# Mutating a minibinder against a MarR family regulator

The target is a MarR family transcriptional regulator from Lactobacillus.

Target sequence: MNLKKHESISELVNLASVRATYAYEQYDKLMGITQYESIILYELFTHPRLSQKELVYRSGIPKQSISKGIHNLAELGYLEISSADQDKRVKYCSLTESGLAYAREKEGEILAIEKKVIDKLGFDRAALACQILAEWSDLLSKEIANLKEKKQK

Starting binder sequence: NKELEKEGIKLWSILAKAYDYAESKGDKELVEKIEESLVEVMLNPNEKSFKKATELIEYTVKLALQ

Structure prediction before any mutation:
């Protein structure tokens, strides 16, 4: 493999992200669920009460897609939506009992697979990779924001 | 076992209340322990996971009563 300096690294980062997304899509296809449903089930299995805004933030999935997934799962009886006591405009999502059983069926194996992958990589290596990607994202966002500011002058 | 699965769901629901309390207090360490237990009672509904869940629930209740 012929790698050019920093340009080749940027291409490898993007390729790794695309490959990870594709792997999760293959899992969802195997389980017969949409990507949006899979992500919502996964997040609410670990974080038992999340707003739509929090689901968007945590997943990085567009608001329209998350809203569709919420509606689909609610129609199936897997989600319930409730209002916050202090602000009724805020709607929280949580899994019903049947939704918990469904989430166990659909997401149980991917949780075990992820643990196995982390074990094979080594926890410290996986954690370092996450830290580096977070720093990459922060630096990239800052430089793009700087460019936006220059072009507005 | 259907009975163990039903108990796991019940413990998950109680743990979810403990999770809400821990999160509202910014107790990061307790939140992480509860998150792990939420998964454990559902995926491995057995005496070991149920005992850990019960210990977390009892600890959280004691904190809330102080």
């Amino acid at each position: 493999m012929n790698l050019k300096k920093h340009e080749s690294i940027s291409e490898l980062v993007n390729l790794a992200s695309v490959r990870a997304t594709y792997a999760y899509e293959q899992y969802d296809k195997l389980m017969g669920i949409t990507q949006y449903e899979s992500i919502i089930l996964y997040e609410l299995f670990t974080h038992p009460r999340l707003s739509q805004k929090e689901l968007v933030y945590r997943s990085g999935i567009p608001k329209q897609s998350i809203s569709k997934g919420i509606h689909n799962l609610a129609e199936l009886g897997y989600l319930e939506i409730s209002s916050a006591d202090q602000d009724k405009r805020v709607k929280y999502c949580s899994l019903t009992e049947s939704g918990l059983a469904y989430a166990r069926e659909k997401e149980g194996e991917i949780l075990a697979i992820e643990k196995k992958v982390i074990d094979k990589l080594g926890f410290d290596r996986a954690a370092l990779a996450c830290q580096i990607l977070a720093e990459w994202s922060d630096l990239l966002s800052k430089e793009i924001a700087n460019l936006k500011e220059k072009k507005q002058k | 076992n259907k009975e163990l699965e039903k108990e796991g769901i019940k413990l998950w629901s109680i743990l979810a209340k403990a999770y809400d309390y821990a999160e509202s207090k910014g107790d990061k360490e307790l939140v992480e322990k509860i998150e792990e237990s939420l998964v454990e009672v559902m995926l491995n509904p057995n005496e070991k996971s149920f005992k850990k869940a019960t210990e977390l629930i009892e600890y959280t209740v004691k904190l809330a009563l102080q």

All structures and binding effects described here are computed predictions, not experimental measurements.

## Step 1: L38T + L43Q

Both leucines sit on the binder's second helix, where L38 rests against target P48 and L43 against target F45, G108 and L111. In summary, predicted binding moves sharply downward.

The variant cannot be placed reliably on the target. Two polar side chains probably suit this largely nonpolar surface poorly, though their effects cannot be separated. The starting sequence remains the working design.

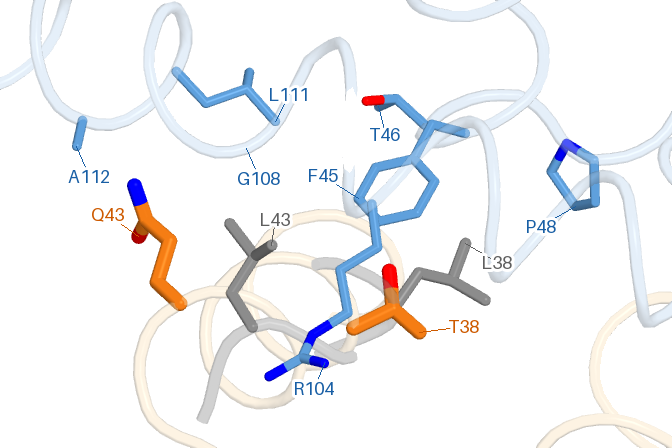
L38T + L43Q overlaid on the earlier pose near target F45, P48 and L111, with old side chains gray, new ones orange and target residues blue. Only one of the repeated predictions is pictured each time, with dashes for its possible hydrogen bonds; the text follows the consensus of the predictions, so the two can differ.

## Step 2: E5S + L43V

Binder E5, on the first helix, lies against target R104 and forms a salt bridge with it, while L43 covers the patch around target F45. Should this pair be adopted, the target is expected to be held more weakly.

No dependable binding geometry emerges. Serine lacks glutamate's charge and valine lacks leucine's reach, so either could be responsible. Neither is kept.

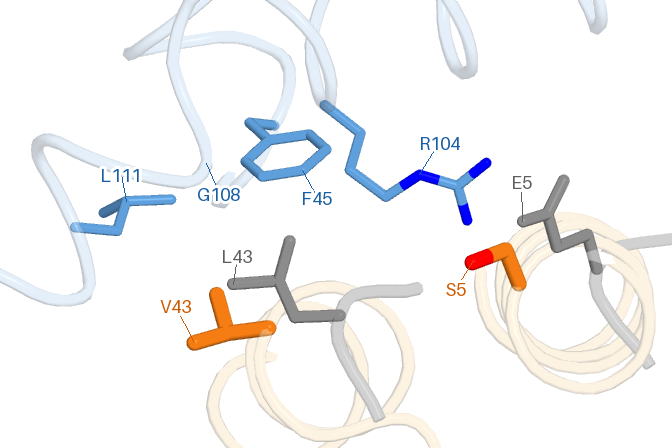
E5S + L43V beside target F45, R104, G108 and L111.

## Step 3: E5V + Y19I

Binder E5 pairs with target R104. Farther along the first helix, Y19 hydrogen-bonds to target H47 and leans on target P48. The predicted effect on affinity is detrimental.

The variant's position is uncertain. Neither new side chain can make the old polar interactions, and both branch at the beta carbon, which helices tend to disfavor. The working design stands.

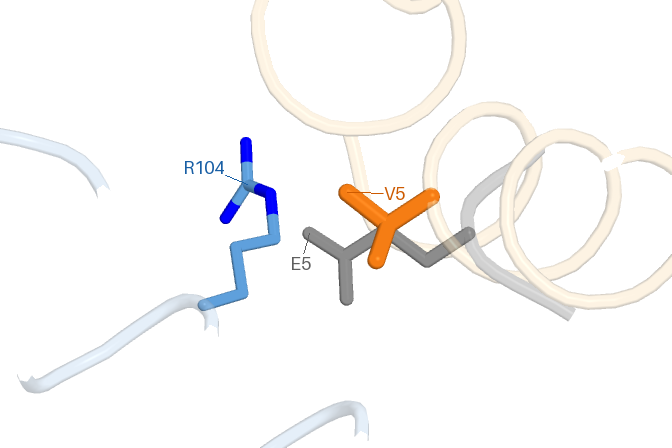
E5V beside target R104.

## Step 4: L38M + V39F

Binder L38 touches target P48, and its neighbor V39 only grazes target F45, T46 and L111. Under these mutations, the modelled interface becomes much weaker.

There is no trustworthy pose to inspect. One possibility is crowding, since a lightly touching valine need not have room around it for an aromatic ring. Both mutations are dropped.

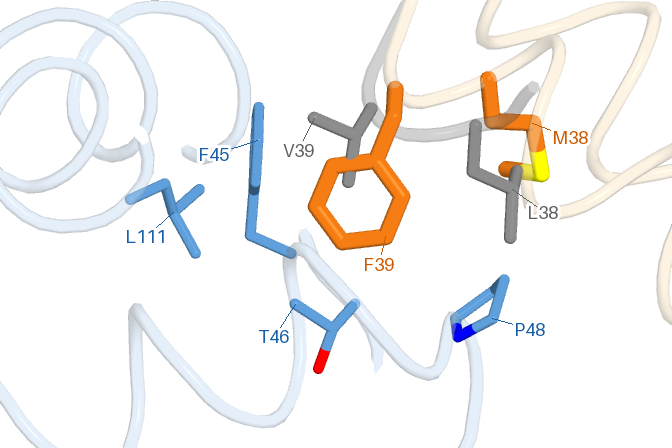
L38M + V39F near target F45, T46, P48 and L111.

## Step 5: E5D + Y19E

This step shortens binder E5, the partner of target R104, and puts an acid where Y19 meets target H47 and P48. What the variant does to predicted binding, relative to the working design, is reduce it greatly.

Its contacts cannot be assigned with confidence. Losing the ring against proline and shortening the salt-bridging side chain may both contribute. The starting sequence carries on.

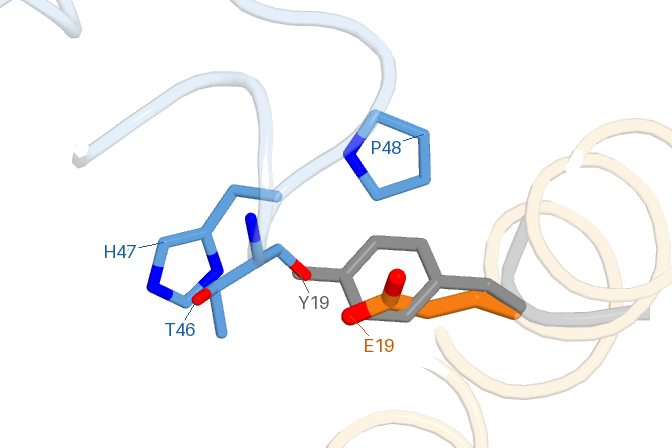
Y19E overlaid on the earlier pose near target T46, H47 and P48.

## Step 6: I9V + E23R

On the binder's first helix, I9 touches target E97 and L100, while E23 has no lasting target contact. Assessed for binding, the variant is predicted to hold the target more strongly than the working design does.

V9 keeps both contacts. R23 forms a salt bridge with target E54 and a hydrogen bond to the backbone of target R49. Elsewhere, binder Y19 and E35 settle against target H47, and binder M42 loses its backbone hydrogen bond to target R104. Bringing a positive charge to E54 is the likeliest benefit, although it is not tested alone. Both mutations enter the working design.

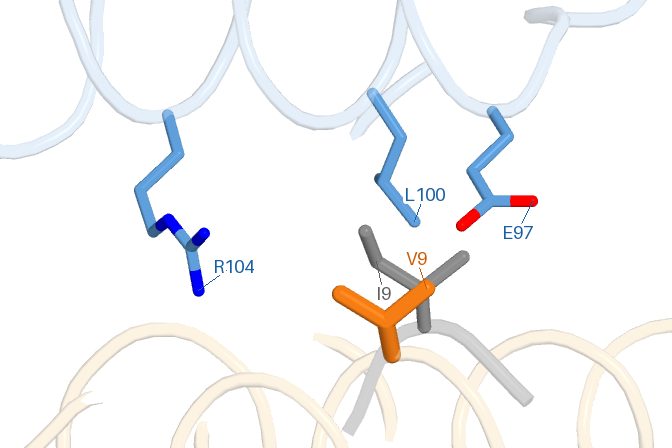
I9V near target E97, L100 and R104.

## Step 7: Y19L + R23Y

Binder Y19 now lies against target H47 and P48, and R23 links to target R49 and E54. In summary, the direction of predicted binding is steeply downward.

The complex has no reliable arrangement. Tyrosine cannot supply arginine's charge, and leucine may be a poor substitute for a flat ring. Y19 and R23 stay.

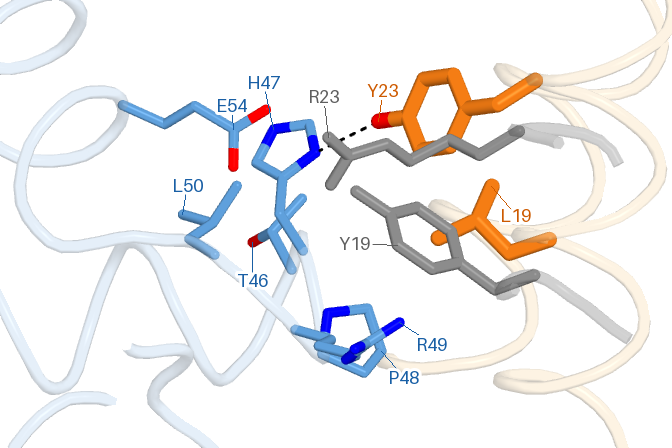
Y19L + R23Y near target H47, P48, R49 and E54.

## Step 8: W12D + Y19F

Binder W12, on the first helix, contacts target P48 and L100, and Y19 contacts target H47 and P48. Should these mutations be adopted, the target is predicted to be held far more weakly.

Where the variant would sit is unclear. Trading a large ring for a small acid beside nonpolar residues seems costly, but the missing tyrosine hydroxyl may matter too. The working design is unchanged.

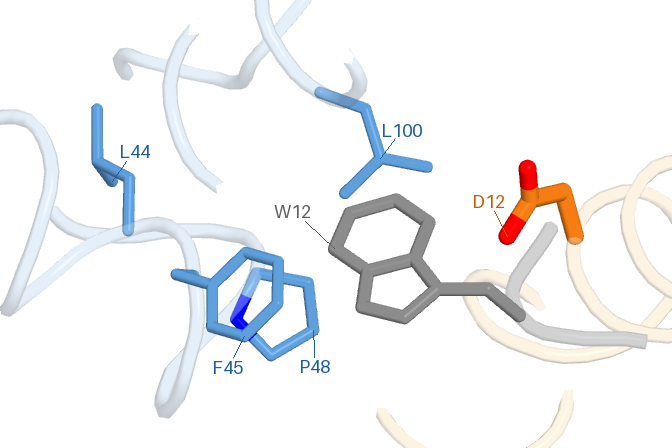
W12D overlaid on the earlier pose near target L44, F45, P48 and L100.

## Step 9: Y19H + R23G

Binder Y19 covers target H47 and P48, while R23 reaches target E54 and the R49 backbone. The computed effect on affinity is unfavorable.

H19 retains only the P48 contact, and G23 makes no persistent contact. A reduced grip on this target loop and on E54 plausibly explains the decline. Neither mutation is carried forward.

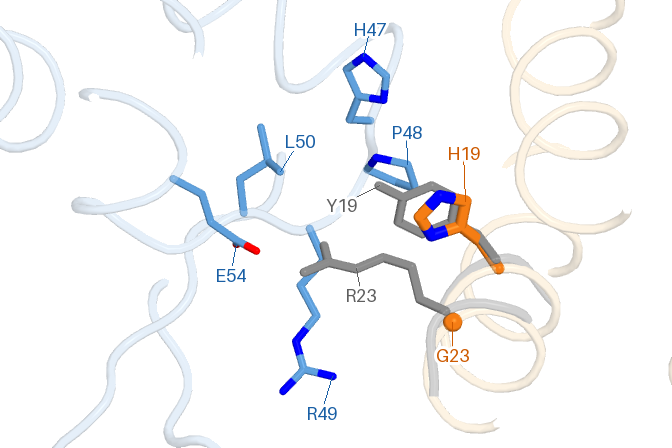
Y19H + R23G near target H47, P48, R49 and E54.

## Step 10: W12Y + L38A

Binder W12 and L38 both touch target P48, and W12 also meets target L100. Under this pair, the interface is predicted to become much stronger.

Y12 preserves both contacts and hydrogen-bonds to the backbone of target L44 and F45, while A38 only brushes P48. Binder D20 gains contact with target R49, although binder A16 loses target P48 and binder L43 loses target G108. Tyrosine seems to combine nonpolar cover with a well-placed hydroxyl, and the smaller alanine may help the helices settle. Both join the working design.

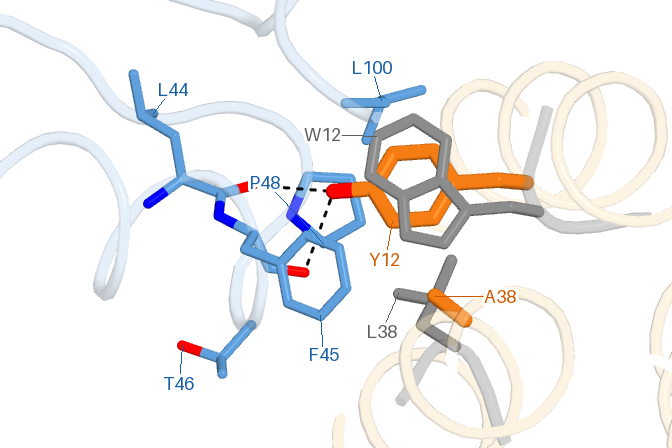
W12Y + L38A near target L44, F45, P48 and L100.

## Step 11: D20Q + A38V

Binder D20, on the first helix, lies against target R49 in a salt bridge, and A38 scarcely reaches target P48. What this variant does to expected binding is cut it severely.

No convincing pose results. Glutamine removes the charge pairing, and valine may add unwelcome bulk. D20 and A38 are retained.

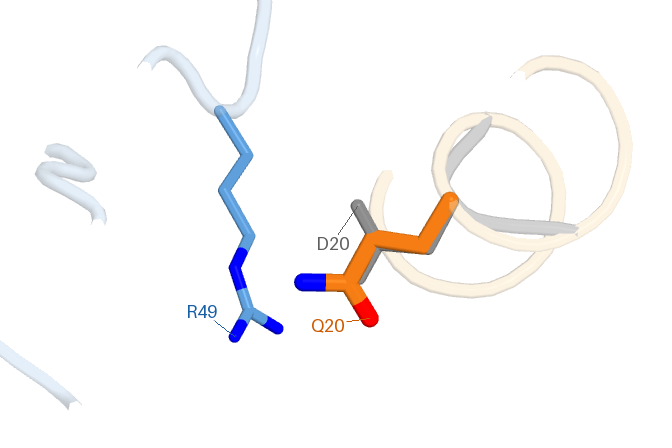
D20Q overlaid on the earlier pose beside target R49.

## Step 12: Y19F + E35Y

Binder Y19 now spans target H47, P48 and R49. From the second helix, binder E35 touches H47 and hydrogen-bonds to it. When binding is assessed, the variant is predicted to bind far less strongly than the working design.

F19 keeps only P48. Y35 touches target T46 and H47 without the hydrogen bond, and binder R23 picks up target Y92. These additions apparently cannot offset the lost interactions around H47, so the pair is set aside.

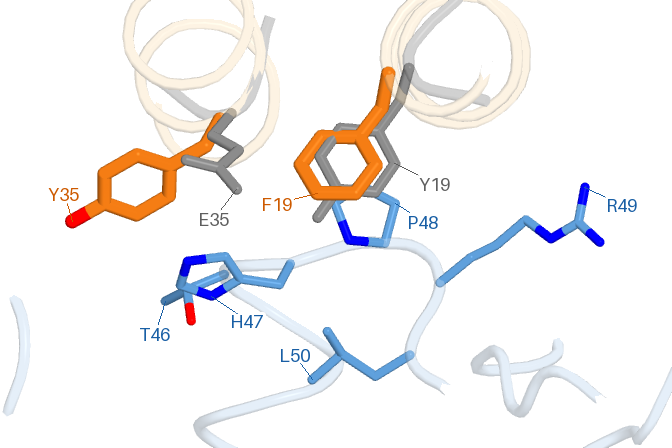
Y19F + E35Y near target T46, H47, P48 and R49.

## Step 13: Y19A + A38E

Binder Y19 lies along the target loop from H47 to R49, with A38 at the fringe of target P48. In summary, predicted binding falls a long way.

The binding geometry is unresolved. Alanine would leave much of the loop uncovered, and glutamate may push a charge against proline. The working design stays as it is.

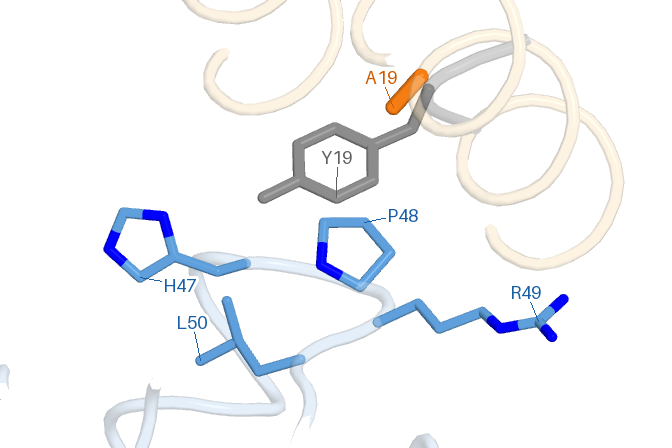
Y19A overlaid on the earlier pose near target H47, P48 and R49.

## Step 14: V9I + Y12W

This step restores two starting residues. Binder V9 touches target E97, while Y12 contacts target P48 and L100 and bonds to the backbone of target L44 and F45. Should the reversions be adopted, the target is expected to be held less tightly.

I9 still touches E97 and W12 still covers P48 and L100, but the backbone hydrogen bonds disappear. That supports a role for the tyrosine hydroxyl, without excluding an effect at position 9. V9 and Y12 remain.

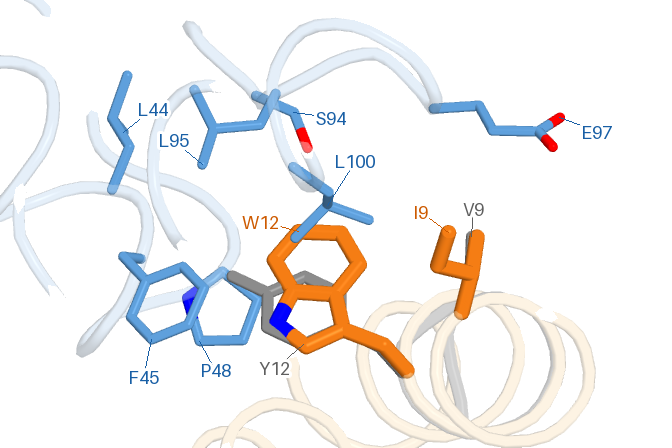
V9I + Y12W near target L44, F45, P48, E97 and L100.

## Step 15: D20M + L43M

Binder D20 pairs with target R49, and L43 now nestles against target F45, R104 and L111. The predicted effect on affinity is detrimental.

M20 touches target R49 and Y92 but cannot form a salt bridge. M43 keeps F45 and R104 while exchanging L111 for target G108. The lost charge, the altered fit or both could account for the result. Neither methionine is kept.

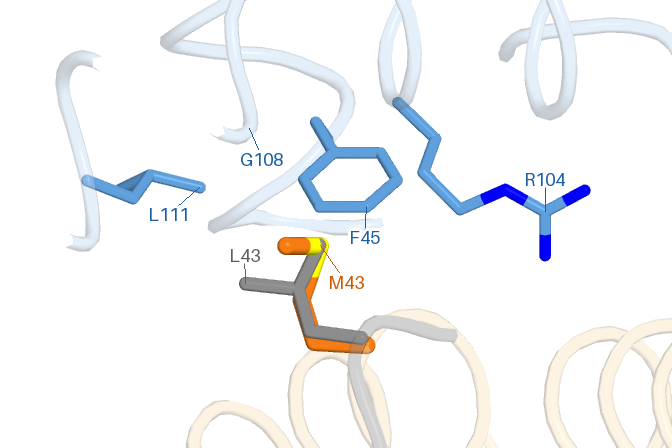
L43M near target F45, R104, G108 and L111.

## Step 16: E5D + L43H

Binder E5 runs alongside target R104 in a salt bridge, and L43 meets target F45, R104 and L111. Under these mutations, the modelled interface becomes far weaker.

D5 preserves the salt bridge but loses the accompanying packing, and H43 touches only target G108. Losing nonpolar contact around F45, R104 and L111 is the probable cause. The pair is not adopted.

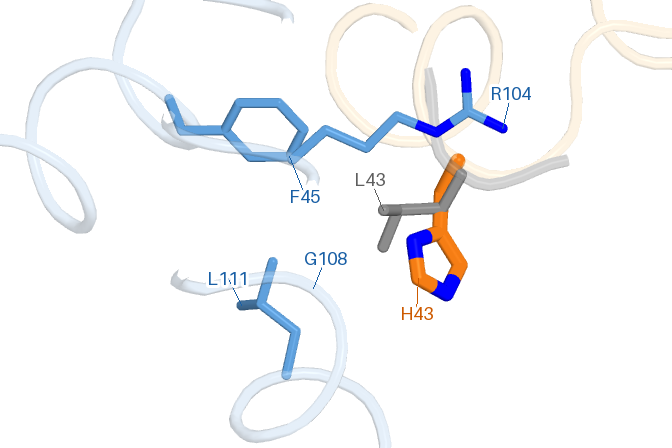
L43H near target F45, R104, G108 and L111.

## What this target wants from a binder

The best design comes from step 10 and carries I9V + W12Y + E23R + L38A. It is predicted to bind far better than the starting design, and its interface is modelled with confidence.

Final binder sequence: NKELEKEGVKLYSILAKAYDYARSKGDKELVEKIEESAVEVMLNPNEKSFKKATELIEYTVKLALQ

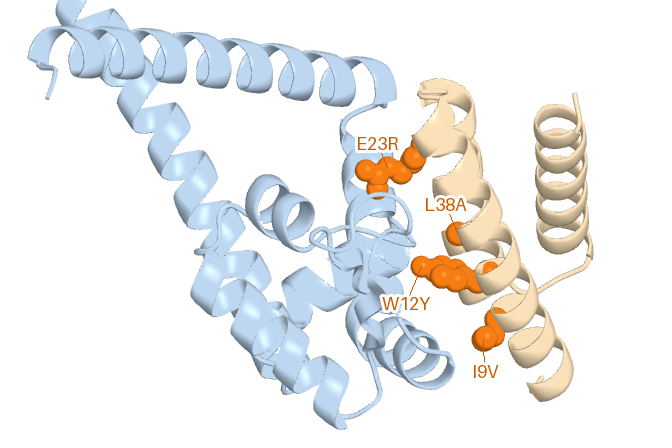
The final complex, with the target pale blue, the binder pale orange and the side chains changed by I9V + W12Y + E23R + L38A as orange spheres.

On the binder's first helix, the predictions favor two tyrosines: Y12 to cover target P48 and L100 while bonding to the L44 and F45 backbone, and Y19 to lie along target H47 to R49. Nearby, binder V9 maintains contact with target E97. Complementary polar partners surround the rings, with binder E5 meeting target R104, D20 meeting target R49, R23 meeting target E54 and E35 meeting target H47.

On the second helix, they favor nonpolar V39, M42 and L43 around target F45, with M42 again making its backbone hydrogen bond to target R104. A small alanine fits at binder position 38.

The predictions disfavor variants that put polar residues at binder position 43, add bulk at 38 or 39, replace either tyrosine or remove the charged partners. Because every step changes two residues, these preferences are inferences from paired mutations and their modelled contacts.